The target is the CSON005000 protein from Culicoides.

Target sequence: MPSGTQGFDYINEVTIGGHKTDIVCHKFKNQTLLIVTQYGKMANVLSVENQVFNGAMTNKQKVYEIKPKLGNVSDETQGAIRYLMNYLQCNNLIISLALKVINKDILIELRDELGKIQCLK

Starting binder sequence: MKIKRVRVKRISDDVVRVTVEFEDGEVETVDVTLEALERFRKYFSSLSKKYGEKVERLLENADEEFEADEDDYVFGFLVDLFKNGSYEPLKN

Predicted complex (target, then binder):
Amino acid sequence: MPSGTQGFDYINEVTIGGHKTDIVCHKFKNQTLLIVTQYGKMANVLSVENQVFNGAMTNKQKVYEIKPKLGNVSDETQGAIRYLMNYLQCNNLIISLALKVINKDILIELRDELGKIQCLK
Amino acid sequence: MKIKRVRVKRISDDVVRVTVEFEDGEVETVDVTLEALERFRKYFSSLSKKYGEKVERLLENADEEFEADEDDYVFGFLVDLFKNGSYEPLKN
Repeated sequence: MPSGTQGFDYINEVTIGGHKTDIVCHKFKNQTLLIVTQYGKMANVLSVENQVFNGAMTNKQKVYEIKPKLGNVSDETQGAIRYLMNYLQCNNLIISLALKVINKDILIELRDELGKIQCLK
Repeated sequence: MKIKRVRVKRISDDVVRVTVEFEDGEVETVDVTLEALERFRKYFSSLSKKYGEKVERLLENADEEFEADEDDYVFGFLVDLFKNGSYEPLKN
């Protein structure tokens, strides 16, 4: 295990759907950074904020505001992010997500890999 | 959407104002310390030399404006992280 990795809390390469996938994660003071790419570069930037409804006494449903910042961001990509957010523990996320294929099997594989990452817990 | 232009301006001894103009005309501005910007540079240098060099430009030239290119997505992370106080807050 390289102990000399500097900067980010987590940097790893995994195989998802048969494709090399770079995953970077870092927990900053008020946000978590997540980069997931199968293209060797960032293809987009989105911010994701967990919304709390005023007046809700026992609101157990997570509601996320997704704001595309950079890149071409398809509805499919935004849907994938919403799916992943249901399994993440962070309230504020800045994310780059670039998958070659988006489908349920791929998202389950990605979800399971992200579940291993301590800074997302 | 893409970043159209980045402007950096020294506003005090240790604070720079970074302005990012997007192609749709939206403008985001953050005031950051040189120390916080150096930490941001180090984080992104560990990911990519290219991203680190993009941020280093802001440290080297305190009064500069330049047109963005395809590797400027790092500035999207910069404005969002700093606006949300993810680095140390700016204090007098």

All structures and binding effects described here are computed rather than measured, and may be mistaken.

In the first step, the binder replacement Phe77→Tyr is predicted to be strongly deleterious. Phe77, on the third helix, rests against target Leu33, Ile35, Met42, Val45 and Ile94, and the variant cannot be placed reliably on the target. This hydrophobic patch probably leaves the added hydroxyl without room or a hydrogen-bonding partner. The starting design remains the template, the best design so far, against which each new variant is judged.

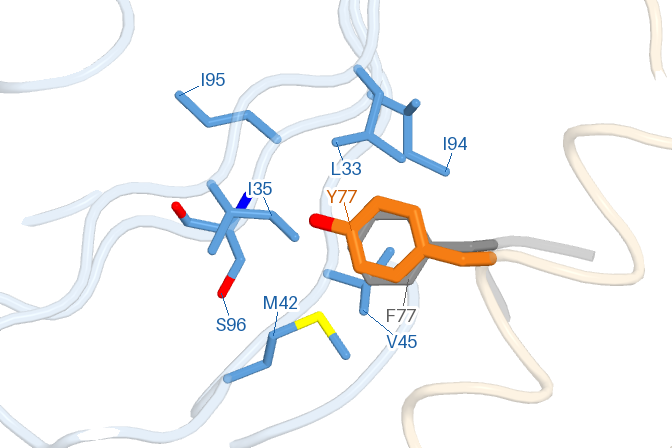
Phe77→Tyr near target Leu33, Ile35, Met42, Val45 and Ile94, with the old side chain in gray, the new one in orange and target residues in blue. Each close-up shows one of several predicted models, with close polar atoms joined by dashes; the text follows the consensus of the predictions, so the two can differ.

With the loop replacements Lys2→Arg, Tyr87→Arg and Pro89→Lys, predicted binding is greatly reduced, and no dependable complex emerges. Tyr87 lies against target Phe28, while Lys2 and Pro89 only graze target Leu70 and Lys29, respectively. Losing the aromatic contact or adding positive charge near Lys29 could be responsible.

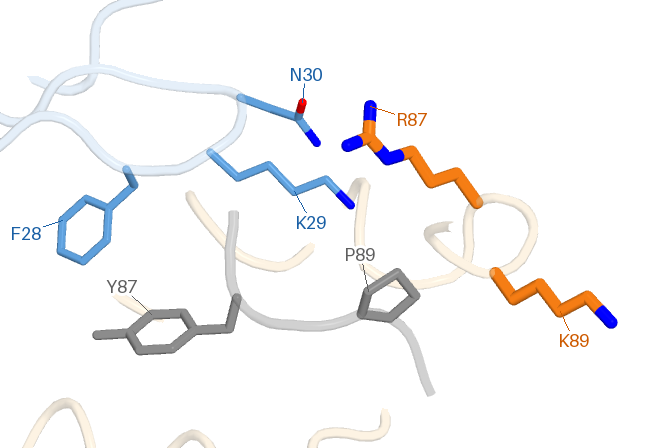
Pro89→Lys and Tyr87→Arg beside target Phe28, Lys29 and Asn30.

The variant carrying Asp72→Gly and Gly76→Val is expected to be a stronger binder. Gly76, on the third helix, scarcely reaches the target, whereas valine there packs against target Val45 and Leu70. Loop position 72 only brushes Leu70 before and after. Elsewhere, binder Leu47 gains target Ile11 and binder Tyr73 loses target Gly71. Filling a hydrophobic gap is a plausible explanation, although valine is not tested alone. Both replacements enter the template.

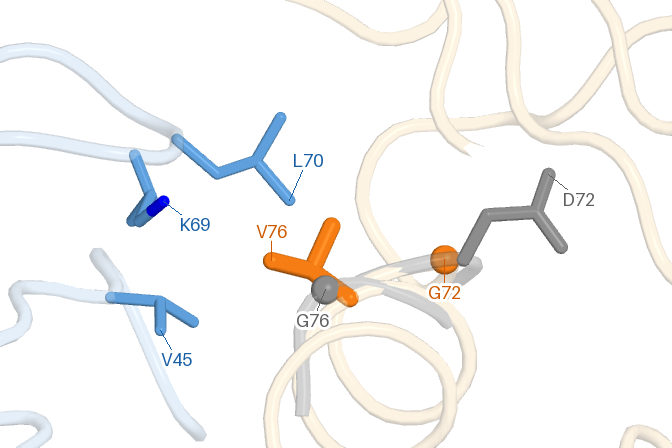
Gly76→Val and Asp72→Gly with target Val45, Lys69 and Leu70.

Val74→Gly with Asp80→Val, both on the third helix, gives far weaker predicted binding and no settled pose. In the template, Asp80 forms a salt bridge with target Lys69, hydrogen-bonds to Gln31 and touches Ile94. Valine can make neither polar interaction. Val74 has only marginal contact with target Met42, but glycine there may also loosen the helix.

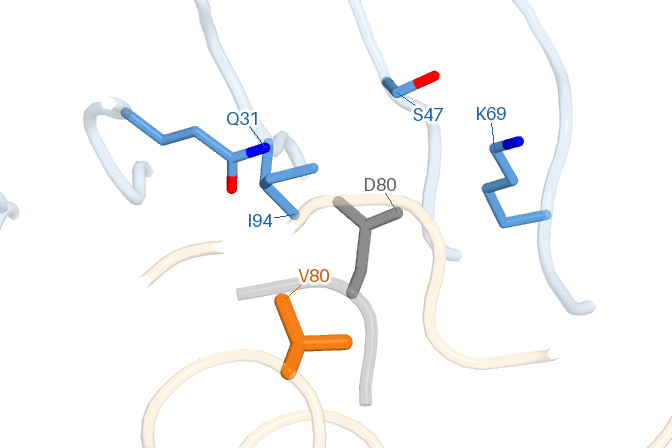
Asp80→Val near target Gln31, Lys69 and Ile94.

The combination of Tyr73→Trp, Phe77→His and Asn84→Tyr scores far below the template. Tyr73 lies along target residues Met42 to Val45 and against Leu70, with a hydrogen bond to the Ala43 backbone, while loop residue Asn84 engages target Asn30 and Gln31. The variant has no reliable placement. Tryptophan may fit the tyrosine site poorly, and histidine brings polarity to the hydrophobic patch around position 77, but the effects cannot be separated.

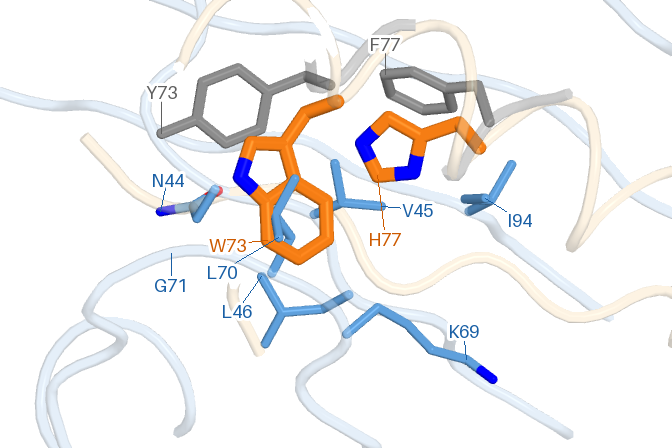
Tyr73→Trp and Phe77→His near target Asn44, Val45, Leu70 and Ile94.

Pairing Val74→Phe with Phe77→Tyr is predicted to be highly deleterious. The larger side chain near target Met42 does not restore a credible complex. Because tyrosine at 77 has the same effect alone on the starting design, this step says little about phenylalanine at 74.

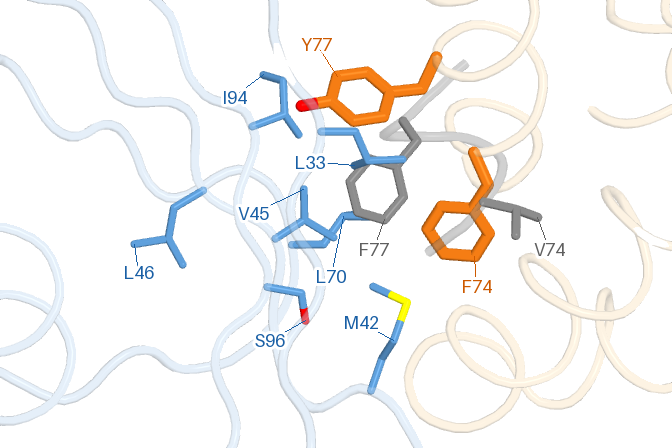
Phe77→Tyr and Val74→Phe near target Leu33, Met42, Val45 and Leu70.

The single replacement Tyr51→Leu is expected to yield a much weaker binder. Tyr51, on the second helix, packs against target Met42, and with leucine the binding mode becomes uncertain. Leucine is also hydrophobic but has less reach and no hydroxyl, which may matter in this template.

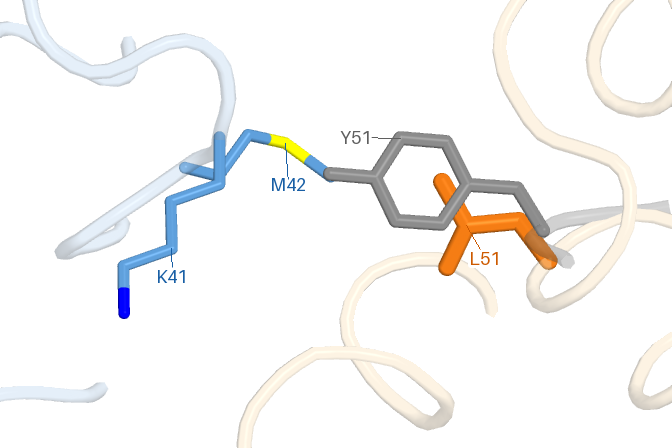
Tyr51→Leu beside target Lys41 and Met42.

Predicted binding is sharply reduced by Val76→Tyr, Gly85→Tyr and Ser86→Thr, which leave no trustworthy pose. Tyrosine may be too large for the space that Val76 occupies against target Val45 and Leu70. Gly85 and Ser86 belong to a loop that hydrogen-bonds to target Lys29, Asn30 and Gln31, largely through backbone atoms, and bulkier or branched residues could distort it.

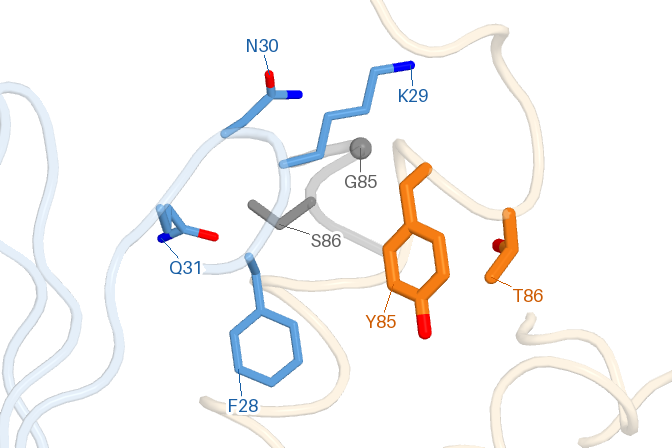
Ser86→Thr and Gly85→Tyr along target Phe28 to Gln31.

Asp31→Ala, Gly72→Asp and Val76→Gly together score well below the template, by a large margin. The latter two restore the starting residues and remove the valine that meets target Val45 and Leu70. Binder Asp31, on the third strand, has no persistent target contact. The variant lacks even the defined pose of the starting design, which the contacts alone do not explain.

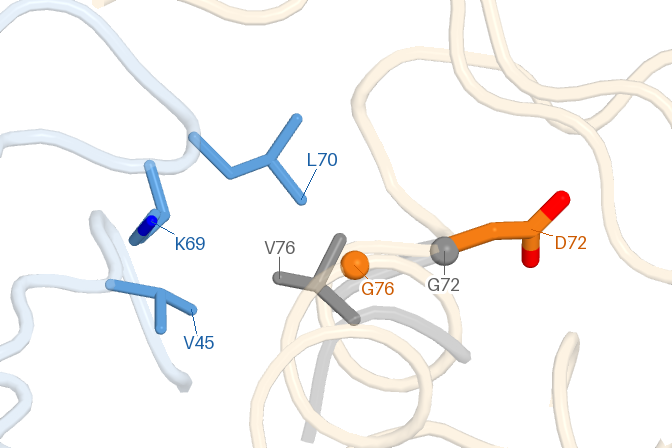
Val76→Gly and Gly72→Asp with target Val45, Lys69 and Leu70.

For Tyr73→Ile, Val76→Arg and Phe77→Gln, predicted binding is far weaker, with no convincing arrangement on the target. These positions form the face of the third helix that covers target Met42, Val45 and Leu70. Removing its aromatic rings and presenting charged and polar groups probably spoils the match to that nonpolar surface.

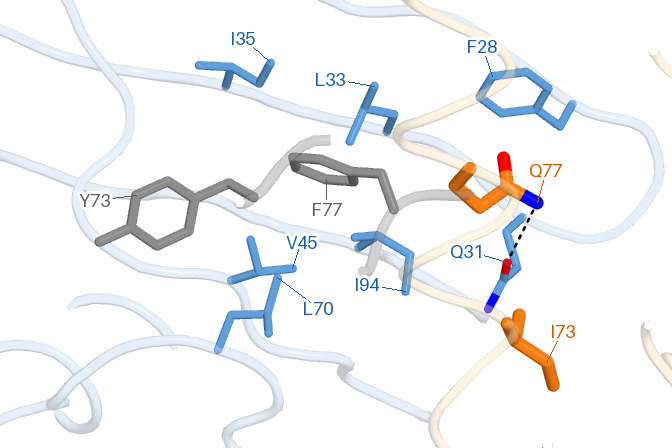
Phe77→Gln and Tyr73→Ile near target Leu33, Ile35, Val45, Leu70 and Ile94.

The set Leu81→Tyr, Asn84→Ser and Ser86→Gln is predicted to be severely deleterious. Leu81, on the third helix, contacts target Phe28 and Gln31, and the two loop residues hydrogen-bond to the target segment from Lys29 to Gln31. No firm pose is found, possibly because the altered side-chain lengths disturb this close fit.

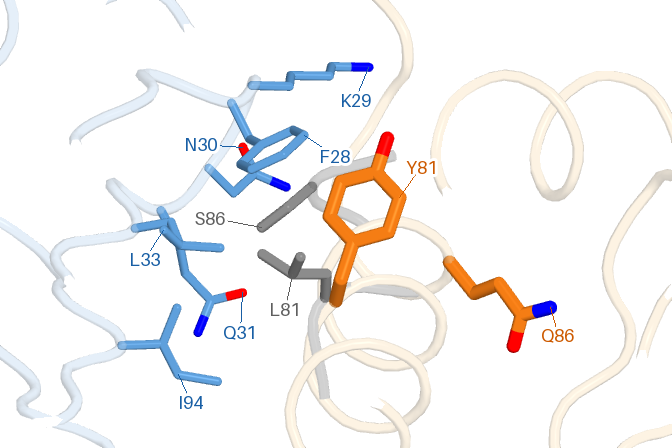
Leu81→Tyr and Ser86→Gln near target Phe28, Lys29, Asn30 and Gln31.

Predicted binding is improved by Tyr43→Asp. Tyr43, on the first helix, packs against target Gln6, Gly7, Phe8, His26 and Phe28, whereas aspartate only skims Phe8. Its neighbors adjust: binder Phe44 gains target Phe28 and Leu33, and binder Leu47 exchanges target Ile11 and Val24 for Ile35. Removing the ring may let the helix settle more favorably, so a side chain with extensive contacts is not necessarily the best one. Asp43 is carried forward.

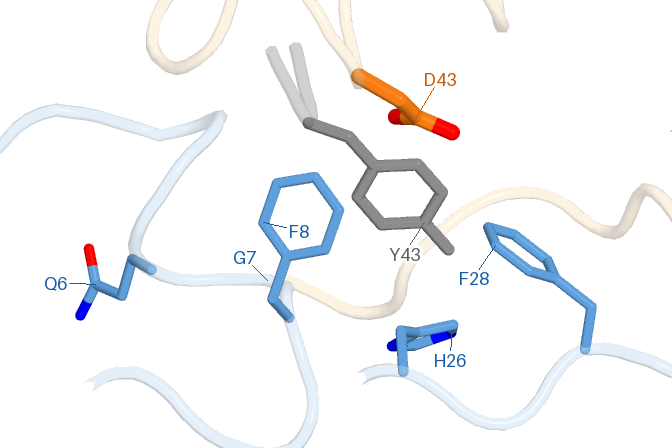
Tyr43→Asp with target Gln6, Gly7, Phe8, His26 and Phe28.

Ser46→Val, on the same helix, is predicted to be roughly neutral. Serine lightly touches target Gly4, and valine instead packs against Phe8. The new hydrophobic contact brings no clear benefit, perhaps because it is peripheral, and the template keeps serine.

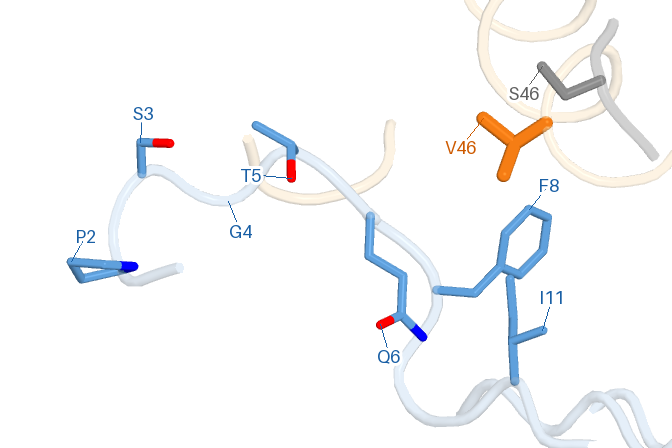
Ser46→Val near target Gly4, Phe8 and Ile11.

A variant with Glu28→Gly and Tyr73→Leu is expected to be a far weaker binder. Glu28, on the third strand, forms a salt bridge with target Lys69 that glycine cannot keep. Leucine at 73 lacks both the broad ring and the hydroxyl available to bond with the target Ala43 backbone. Either loss could account for the absence of a well-defined complex.

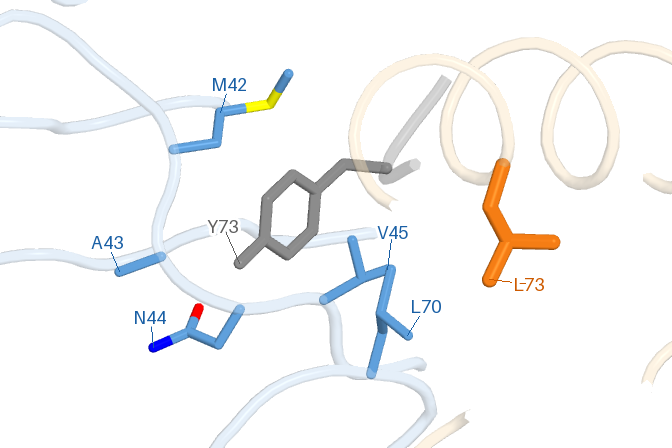
Tyr73→Leu beside target Met42 to Val45 and Leu70.

Lys42→Phe scores far below the template. Lys42, on the first helix, makes only slight contact with target Gly4, and phenylalanine makes no lasting contact at all. A salt bridge appears between binder Glu70 and target Lys41. These changes do not explain so large a predicted loss, though an exposed aromatic ring may be unfavorable.

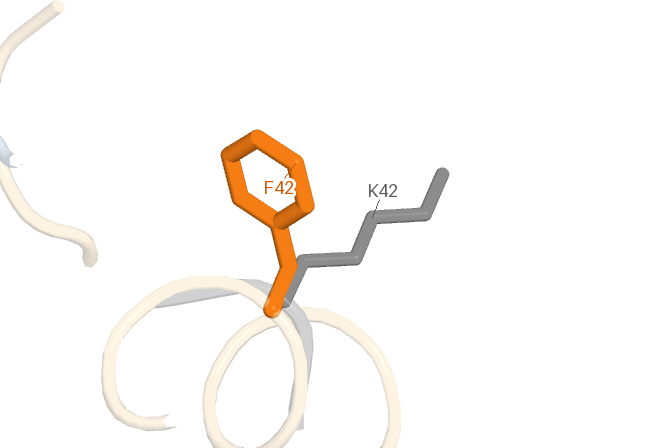
Lys42→Phe, with no target residue close enough to be drawn.

With Lys50→Tyr, Gly72→Ile and Lys91→Thr, predicted binding is much weaker and the pose is unresolved. Lys50, on the second helix, loses the charge it needs for its salt bridge with target Asp22. Gly72 and Lys91 hardly touch the target, although a branched residue at 72 might strain the loop leading into the third helix.

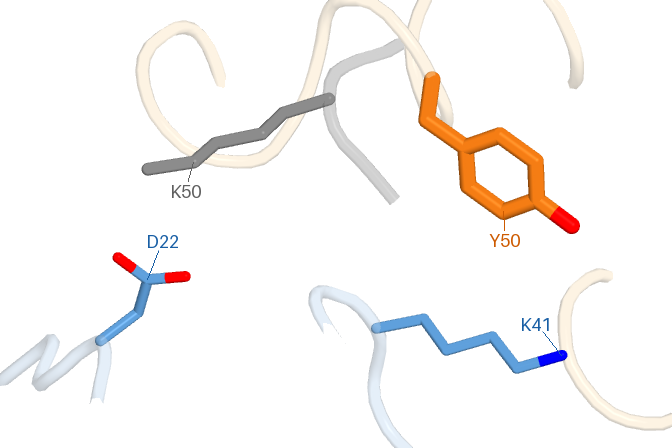
Lys50→Tyr near target Asp22 and Lys41.

Asp43→Glu with Tyr51→His is predicted to be strongly deleterious, and no reliable complex results. In this template, Tyr51 hydrogen-bonds to target Asp22 and lies against Thr37, Gly40, Lys41 and Met42. Histidine is shorter and more polar, and may suit Met42 poorly. Asp43 makes little contact, but a contribution from the longer glutamate cannot be excluded.

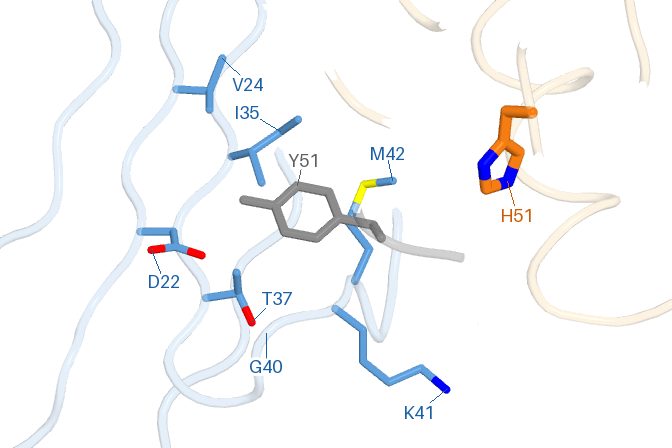
Tyr51→His near target Asp22, Thr37, Gly40, Lys41 and Met42.

Glu88→Lys on its own greatly reduces predicted binding. Glu88, in the C-terminal loop, lies against target Lys29, and the variant has no assured placement. Reversing the charge would put like charges side by side, so repulsion is a likely cause.

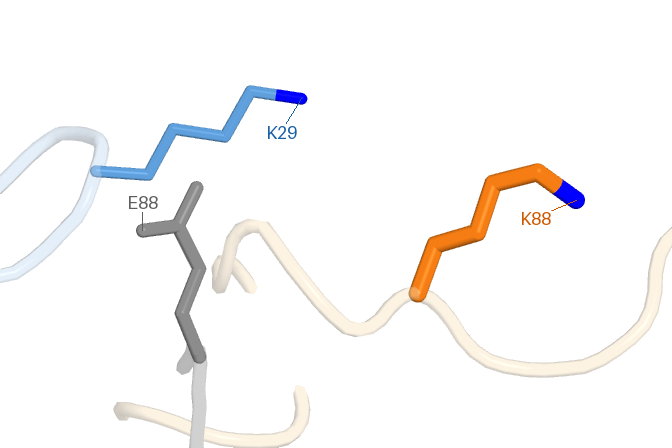
Glu88→Lys beside target Lys29.

The variant with Tyr51→Leu, Glu56→Gln and Asn84→Asp is expected to be a stronger binder. Leu51 keeps target Met42 but gives up the other contacts of tyrosine, and position 56, on the second helix, stays clear of the target. Asp84 retains the backbone hydrogen bond to target Asn30 and now hydrogen-bonds to Gln31, as binder Asp80 loses a hydrogen bond to that residue. Among the other shifts, binder Leu47 trades target Ile35 for Val24, Phe44 loses target Phe28, and Met1 and the like-charged Lys83 approach target Lys69.

No single replacement can be credited. Tyr51→Leu alone is predicted to be very deleterious in the earlier template, so its effect appears to depend on context, here Asp43, Gln56 and Asp84. All three replacements are kept.

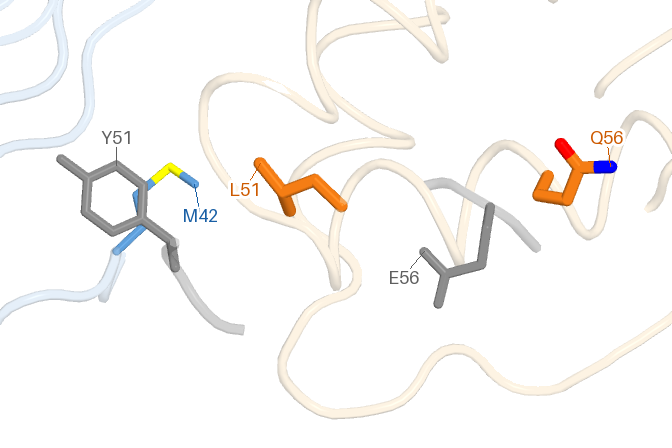
Tyr51→Leu and Glu56→Gln, with target Met42 drawn.

This variant is the best design overall. It carries Tyr43→Asp, Tyr51→Leu, Glu56→Gln, Asp72→Gly, Gly76→Val and Asn84→Asp, has a confidently modelled interface, and is expected to be a far stronger binder than the starting design.

Final binder sequence: MKIKRVRVKRISDDVVRVTVEFEDGEVETVDVTLEALERFRKDFSSLSKKLGEKVQRLLENADEEFEADEDGYVFVFLVDLFKDGSYEPLKN

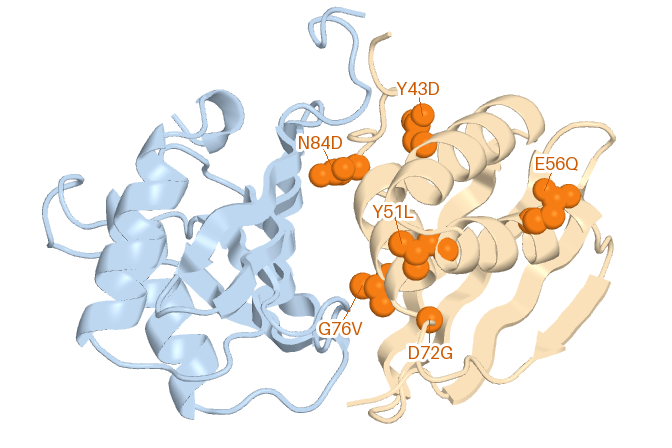
The whole final complex, with the target in pale blue, the binder in pale orange and side chains that differ from the start as orange spheres.

The predictions favor a binder whose third helix presents a closely fitted hydrophobic face to target Leu33, Ile35, Met42, Val45, Leu70 and Ile94. That face has tyrosine at 73, which also bonds to the target Ala43 backbone, a compact nonpolar residue such as valine at 76, and phenylalanine at 77, where even an added hydroxyl is disfavored. Binder Phe44, Leu47, Leu51 and Leu81 extend the nonpolar contact toward target Phe8, Val24 and Phe28. At 43, aspartate is preferred to tyrosine, and in the final model binder Leu90 covers much of the surface that the tyrosine first occupied.

Around this core, the favored designs keep acidic residues at 28 and 80 facing target Lys69, and Glu88 beside target Lys29. Small residues at 84 to 86 hydrogen-bond along target Lys29 to Gln31, while Tyr87 lies against Phe28. Most of these preferences rest on combined replacements and are tentative. The predictions argue against polar groups at 77, positive charge at 88, an aromatic residue at 42 and, less certainly, extra bulk at 76 or in the loop at 85 and 86.